# Reading a helical groove: a seminar on one designed binder

Let us begin with a tryptophan. It sits on a helix of the target, broad, flat and greasy, and the binder in front of us arranges much of one helix around it. Keep it in mind, because we return to it often.

The target is an ESAT-6-like protein from Mycobacterium, one of a family of small helical proteins. The binder is a small designed protein of 93 residues. Nothing here has been tested at the bench: the structures and the verdicts on binding are all computed.

Target sequence: MVVTSAENDAGGRSLQIIPERVDSLAGEIGAATAQFGNALRGVDDEVRNLLGTGWQGTPGSQFHDAFVEWHNGASKVVSGMTELVEALRTAAQSFHNADQPR

Starting binder sequence: SPERVFRKLVDVLELLMEIMEKLGLLDADEVEEFVDGLRDGDIDSDDVREFAEKIAKERKKFGPFSFLFDPALKLLTLIIIFIDYLKESDDDD

Predicted complex (target, then binder):
Amino acid sequence: MVVTSAENDAGGRSLQIIPERVDSLAGEIGAATAQFGNALRGVDDEVRNLLGTGWQGTPGSQFHDAFVEWHNGASKVVSGMTELVEALRTAAQSFHNADQPR
Amino acid sequence: SPERVFRKLVDVLELLMEIMEKLGLLDADEVEEFVDGLRDGDIDSDDVREFAEKIAKERKKFGPFSFLFDPALKLLTLIIIFIDYLKESDDDD
Repeated sequence: MVVTSAENDAGGRSLQIIPERVDSLAGEIGAATAQFGNALRGVDDEVRNLLGTGWQGTPGSQFHDAFVEWHNGASKVVSGMTELVEALRTAAQSFHNADQPR
Repeated sequence: SPERVFRKLVDVLELLMEIMEKLGLLDADEVEEFVDGLRDGDIDSDDVREFAEKIAKERKKFGPFSFLFDPALKLLTLIIIFIDYLKESDDDD
């Protein structure tokens, strides 16, 4: 809904998109991404400690396999969210300039 | 300890779900209820499976955000495995 809420005003803004709202969203997502990355380090430390201190057997093996796959994916989430934030900021600039089609 | 791992997994899940919520992929009230239930012990592994199935059915809605899809499901799987492990450990009373 963020993008569509721009229709209320026509003052220096073009169209349905309010660049300030898109930029604010990018900031919120960026902060959440940073917190997510920090939390990943915390859980990684705890999992390594747990597996290293004797959580073994079938449940430990299942968890280890799933954790490795998830950890790889979580790193890609951080990278992808960083790219998303940059794309949102670029989109906010493009929407500001989009009054000038070629 | 296993309890600390579980709490950190839920913290990570909350942050991931907040990202998805801000992108419009999840409803804010559902995220809050789900995470609170996990922390309070009100949600068991079957409930987590139901939530994961709901997300899996909506794979197409992720669209350009598909890079979030697999990590979200895998994190829910980790939580399921851990809930099951912790409940079996606690049954020895």

Our tryptophan is W70 of the target. Around it lie target residues F36, V43, F63, F67 and V77, with W55 on a nearby loop and the acids E28, E46 and E69 among the greasy residues. The binder meets this surface with two helices. Helix 1 runs from P2 to L23, and helix 4 carries F67 to Y85. In each round, replacements are made on the incumbent, the best design so far, and kept only if the new design is predicted to do better.

## L to M at position 23, L to F at position 75

L23, near the end of the binder's helix 1, packs against target residues I29, M81 and L84. L75, on helix 4, rests on W70. Both replacements keep a greasy side chain but change its shape.

In terms of binding the target, the pair presumably makes the binder far inferior to the incumbent, which stays. The model settles on no reliable placement for either new side chain, so the contacts cannot tell us why.

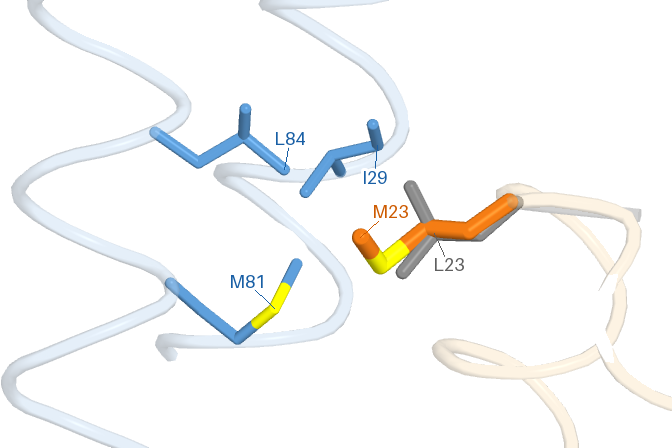
L to M at position 23, with the old side chain in gray, the new one in orange and target residues I29, M81 and L84 in blue. Only one of the repeated predictions is pictured each time, with dashes for its possible hydrogen bonds; the text goes by what most predictions agree on, which may be fewer bonds.

## K to W at position 74, I to T at position 81

K74, on helix 4, lies over W70 and forms a salt bridge with E69 of the target. Further along, I81 makes only marginal contact with F63.

Relative to the incumbent, this pair is predicted to weaken the association with the target, so neither replacement is carried forward. W74 stacks against W70 and G73 but has no charge to offer E69. T81 holds no steady contact. The lost salt bridge is a plausible reason, though the round cannot separate the two changes.

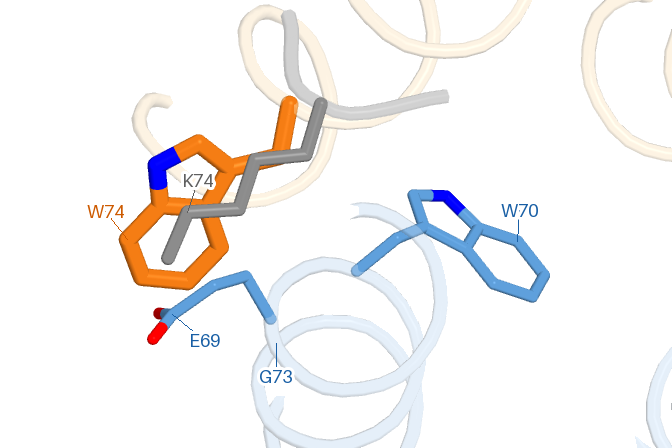
K to W at position 74, shown with target residues E69, W70 and G73.

## R to I at position 4, K to R at position 74

R4, near the start of helix 1, packs on E46 of the target and pairs with its charge. K74 is the same lysine as before, bridged to E69.

For binding to the target, the pair is predicted to be detrimental, and the incumbent stays. I4 still touches E46 but cannot form a salt bridge. R74 keeps both its contacts and its bridge. The likelier culprit is therefore the charge lost at position 4, but that is an inference, not an isolated result.

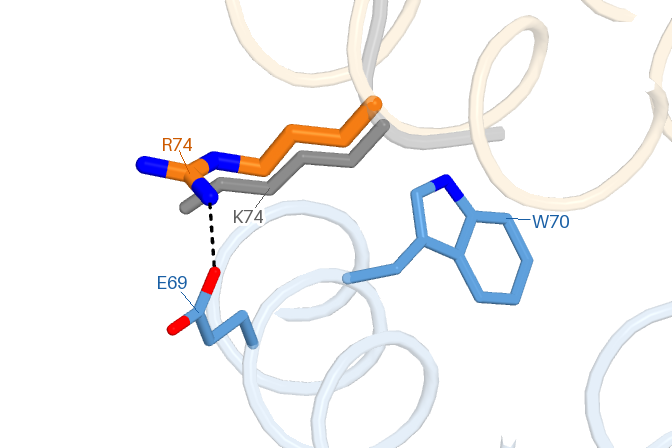
K to R at position 74, shown with target residues E69 and W70.

## L to H at position 15, K to L at position 74

L15, on helix 1, packs on Q35 and F36 of the target. K74 again brings its contact with W70 and its bridge to E69.

In terms of binding the target, these replacements presumably make the binder inferior to the incumbent, which is retained. H15 touches the same two residues, and L74 still packs on E69 and W70, but the salt bridge is gone. An uncharged leucine leaves the acid unanswered, which may contribute. The more polar histidine against F36 may matter too.

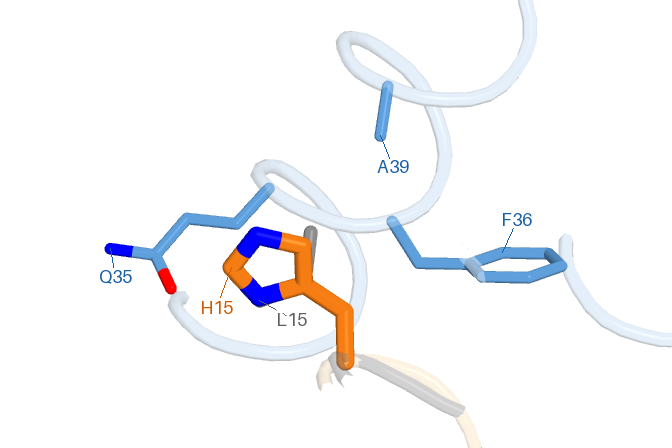
L to H at position 15, shown with target residues Q35, F36 and A39.

## P to F at position 2, V to I at position 12

P2 opens helix 1 and packs on L50. V12, at the middle of that helix, nestles among F36, A39, V43 and W70 of the target.

Relative to the incumbent, the pair is predicted to weaken the association with the target, and it is dropped. Yet F2 adds contact with W55, and I12 adds L40. Only L9's contact with F63 disappears. More greasy contact does not bring a better prediction here; perhaps the extra bulk fits poorly, but the contacts do not show it.

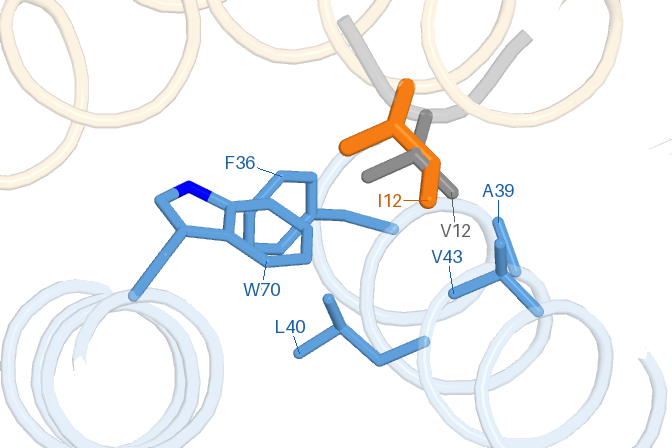
V to I at position 12, shown with target residues F36, A39, L40, V43 and W70.

## V to L at position 5, L to A at position 75

V5, on helix 1, packs on E46, V47 and L50. L75 lies against W70.

For binding to the target, this pair is predicted to be detrimental, so the incumbent stands. L5 reaches the same target residues as the valine did. A75 still touches W70, but with a much smaller side chain, and K74 beside it loses its bridge to E69. Less greasy surface over the tryptophan is a reasonable suspicion.

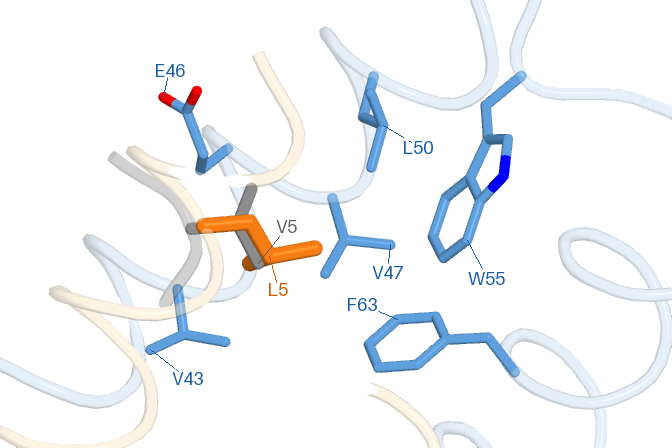
V to L at position 5, shown with target residues V43, E46, V47, L50, W55 and F63.

## F to Y at position 67, L to K at position 75

F67, at the start of helix 4, packs on V77, G80 and M81 of the target. L75 is the leucine on W70.

In terms of binding the target, the two replacements presumably make the binder inferior to the incumbent, and neither is kept. Y67 loses steady contact altogether, while K75 still touches W70. Elsewhere, P71's backbone hydrogen bond to W70 and Y85's hydrogen bond to W55 both vanish. A hydroxyl suits a greasy patch badly, which may be part of the story.

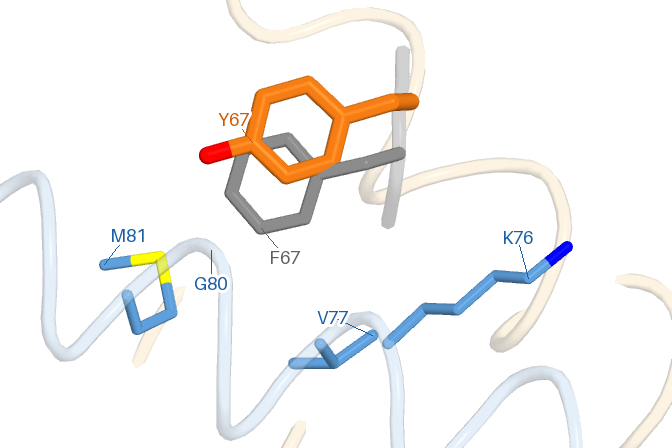
F to Y at position 67, shown with target residues K76, V77, G80 and M81.

## S to D at position 1, K to F at position 8

S1, in the loop before helix 1, only grazes L50. K8, on the helix, packs on V43 and E46 of the target.

Relative to the incumbent, the pair is predicted to weaken the association with the target, and the incumbent remains. D1 grazes L50 just as the serine did. F8 keeps both old contacts and adds G42, but gives up a positive charge close to E46. That loss may count for more than the added ring.

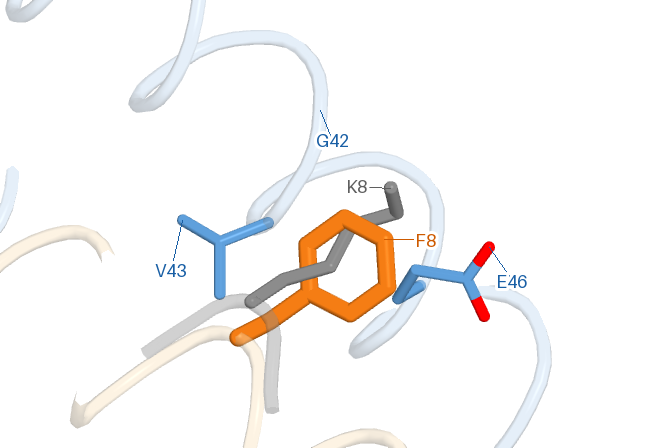
K to F at position 8, shown with target residues G42, V43 and E46.

## F to Y at position 82, Y to H at position 85

Both residues lie toward the end of helix 4. F82 packs on L50, W55 and F63 of the target. Y85 hydrogen-bonds to W55 and also packs on it and on P59.

For binding to the target, these replacements are predicted to be detrimental, and they go no further. Y82 has no steady contact, and H85 only brushes P59 and Q62. L86 picks up W55 and P59, without rescuing the prediction. The added polarity at position 82 is a likely problem among greasy neighbors.

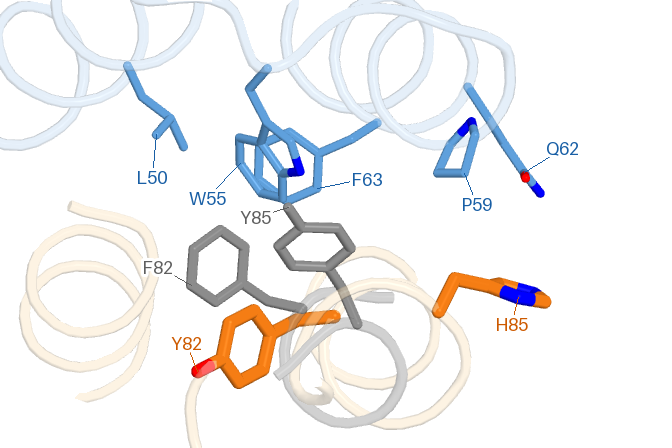
F to Y at position 82 and Y to H at position 85, shown with target residues L50, W55, P59, Q62 and F63.

## P to A at position 2, L to I at position 78

P2 is the helix-opening proline on L50. L78, in the middle of helix 4, packs on F63, A66, F67 and W70 of the target.

In terms of binding the target, the pair presumably makes the binder inferior to the incumbent, which holds its place. A2 still meets L50. I78 keeps A66 and W70 but loses both phenylalanines. Isoleucine is as greasy as leucine but branches differently, so shape is the probable issue.

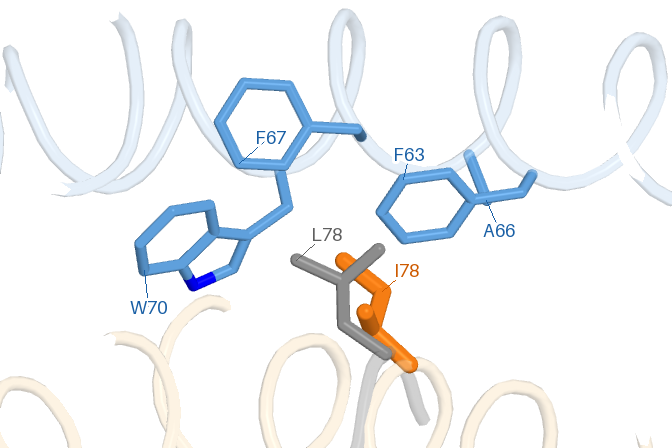
L to I at position 78, shown with target residues F63, A66, F67 and W70.

## K to Y at position 74, I to S at position 81

K74 carries its bridge to E69 and its contact with W70. I81 grazes F63.

Relative to the incumbent, this pair is predicted to weaken the association with the target, so the incumbent continues. Y74 still packs on E69 and W70, but without the salt bridge. S81 makes no steady contact. As with the earlier tryptophan, an aromatic ring at position 74 does not replace the lysine's charge, though the serine may share the blame.

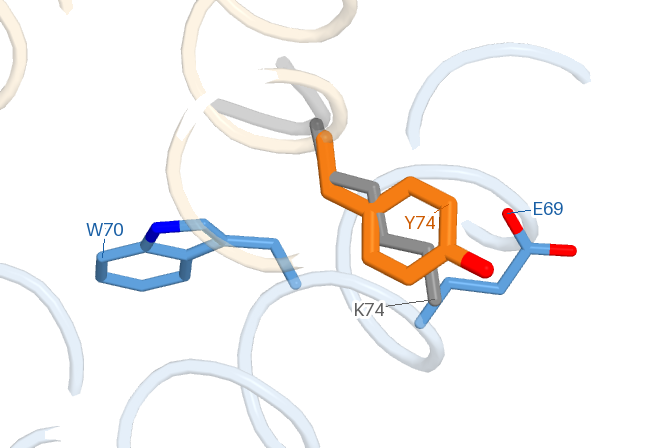
K to Y at position 74, shown with target residues E69 and W70.

## R to M at position 4, V to L at position 5

These neighbors sit near the start of helix 1. R4 packs on E46 and bridges to it; V5 packs on E46, V47 and L50.

For binding to the target, the pair is predicted to be detrimental, and it is set aside. M4 touches E46 without a charge to pair with it, and L5 repeats the valine's contacts. Again the missing salt bridge is the simplest explanation, but leucine at position 5 is present too.

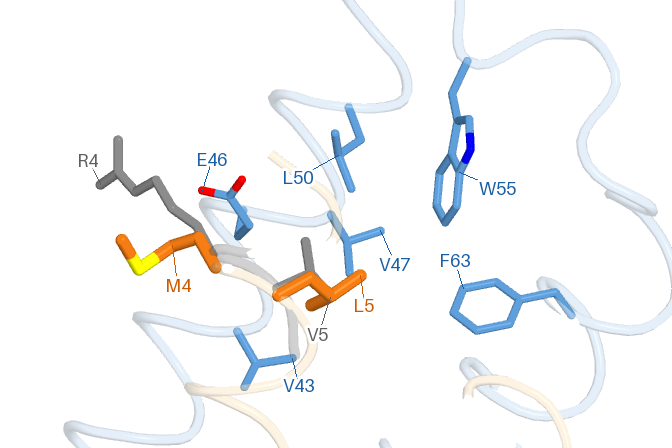
R to M at position 4 and V to L at position 5, shown with target residues V43, E46, V47, L50, W55 and F63.

## V to S at position 12, I to M at position 81

V12 is the valine among F36, A39, V43 and W70 of the target. I81 only grazes F63.

In terms of binding the target, the two replacements presumably make the binder superior to the incumbent. Both are carried forward. S12 retains only W70, a real loss of packing, while M81 now sits firmly on F63. Methionine's long, flexible, greasy side chain may explain the gain, but the contacts do not say why serine is tolerated, or whether it helps.

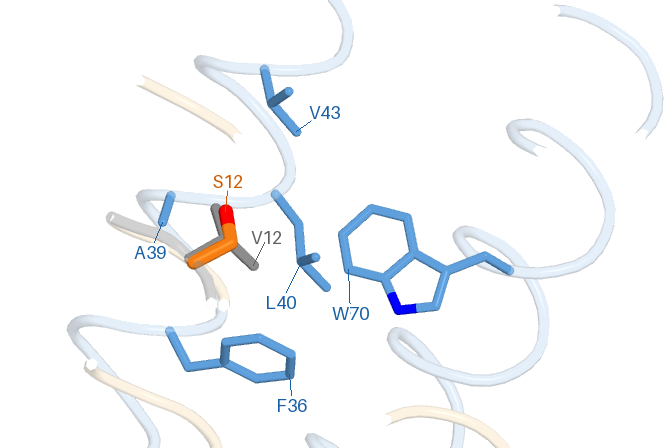
V to S at position 12, shown with target residues F36, A39, L40, V43 and W70.

## F to L at position 67, F to L at position 82

In the new incumbent, F67 packs on V77 and M81 of the target, and F82 on L50, W55 and F63.

Relative to the incumbent, the pair is predicted to strengthen the association with the target, and both leucines are carried forward. L67 packs on V77 and G80; L82 keeps W55 and F63 but leaves L50. Contacts are traded, not plainly gained. A smaller greasy side chain may simply fit better at one or both positions.

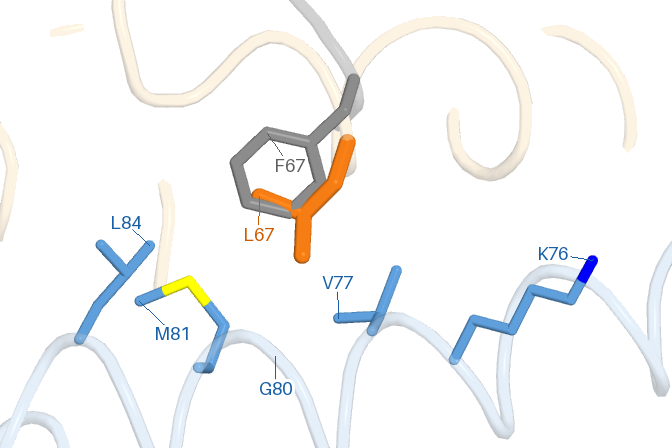
F to L at position 67, shown with target residues K76, V77, G80, M81 and L84.

## K to V at position 8, K to S at position 22

K8 packs on V43 and E46. K22, toward the end of helix 1, packs on E28 and I29 of the target and forms a salt bridge with E28.

For binding to the target, this pair is predicted to be strongly detrimental, and the incumbent stays. V8 keeps its contacts without the charge. S22 hydrogen-bonds to E28 but loses both the salt bridge and I29. Removing two positive charges near target acids is a likely cause.

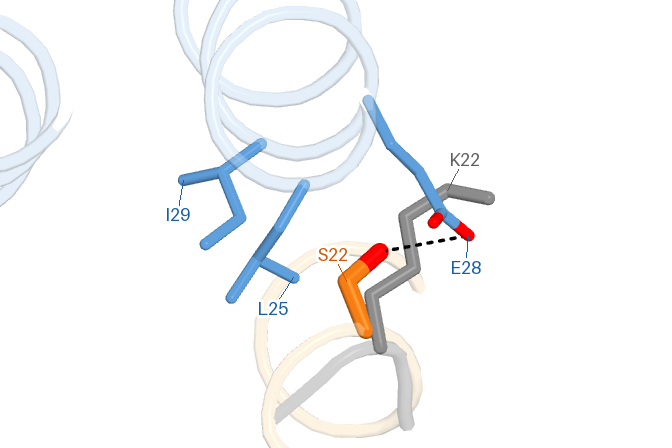
K to S at position 22, shown with target residues L25, E28 and I29.

## S to V at position 12, M to I at position 81

S12 touches W70 alone. M81 packs on Q62 and F63. These replacements restore the starting residues at both positions.

In terms of binding the target, the pair presumably makes the binder inferior to the incumbent, so S12 and M81 remain. V12 regains F36, A39 and V43, yet the prediction worsens. I81 keeps F63 but loses Q62. The methionine's longer reach may matter, but the two positions have again moved together.

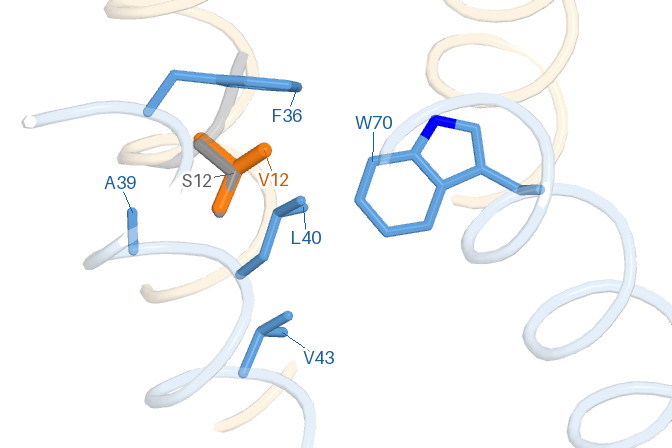
S to V at position 12, shown with target residues F36, A39, L40, V43 and W70.

## P to V at position 71, Y to K at position 85

P71, on helix 4, packs on G73 and V77, and its backbone hydrogen-bonds to W70. Y85 now packs on W55 of the target.

Relative to the incumbent, the pair is predicted to strengthen the association with the target, and both replacements are carried forward. V71 keeps the backbone hydrogen bond and adds packing on W70 and A74. K85 still touches W55. The wider greasy contact at position 71 is a plausible source of the gain, but lysine's share is unknown.

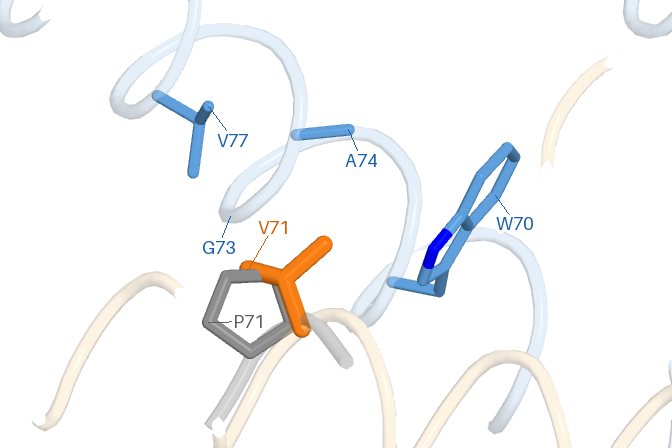
P to V at position 71, shown with target residues W70, G73, A74 and V77.

## The design that remains

This last design is the overall best, and its predicted binding is far better than the start's. It carries S12, L67, V71, M81, L82 and K85.

Final binder sequence: SPERVFRKLVDSLELLMEIMEKLGLLDADEVEEFVDGLRDGDIDSDDVREFAEKIAKERKKFGPFSLLFDVALKLLTLIIMLIDKLKESDDDD

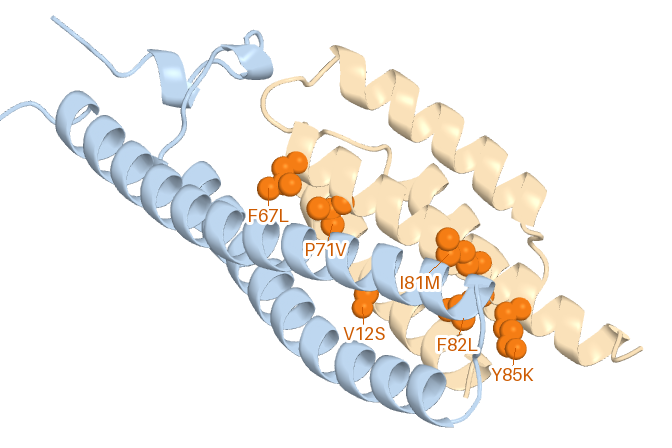
The whole final complex, with the target in pale blue, the binder in pale orange and the side chains that differ from the start as orange spheres.

## What this target wants from a binder

The predictions favor greasy side chains of the right shape along helix 4. Leucine at positions 75 and 78 covers W70, and position 78 also reaches F63 and F67. Every replacement tried at either position came in a losing pair. Leucine at 67 and 82, valine at 71 and methionine at 81 belong to the best design, though each arrived with a partner.

They also favor positive charge opposite the target's acids: R4 for E46, K22 for E28, K74 for E69, with K8 near E46 as well. Each replacement that removed one of these charges sat in a losing pair. Even arginine at 74, which kept the bridge, lost alongside the change at position 4.

What should we avoid? Tyrosine at 67 or 82, where contact disappeared, and small polar residues at 81. Position 12 urges humility: serine sits in the best design despite touching less than valine, and its effect was never separated from position 81. Fill the greasy surface, answer the acids, and do not assume that more contact means better binding.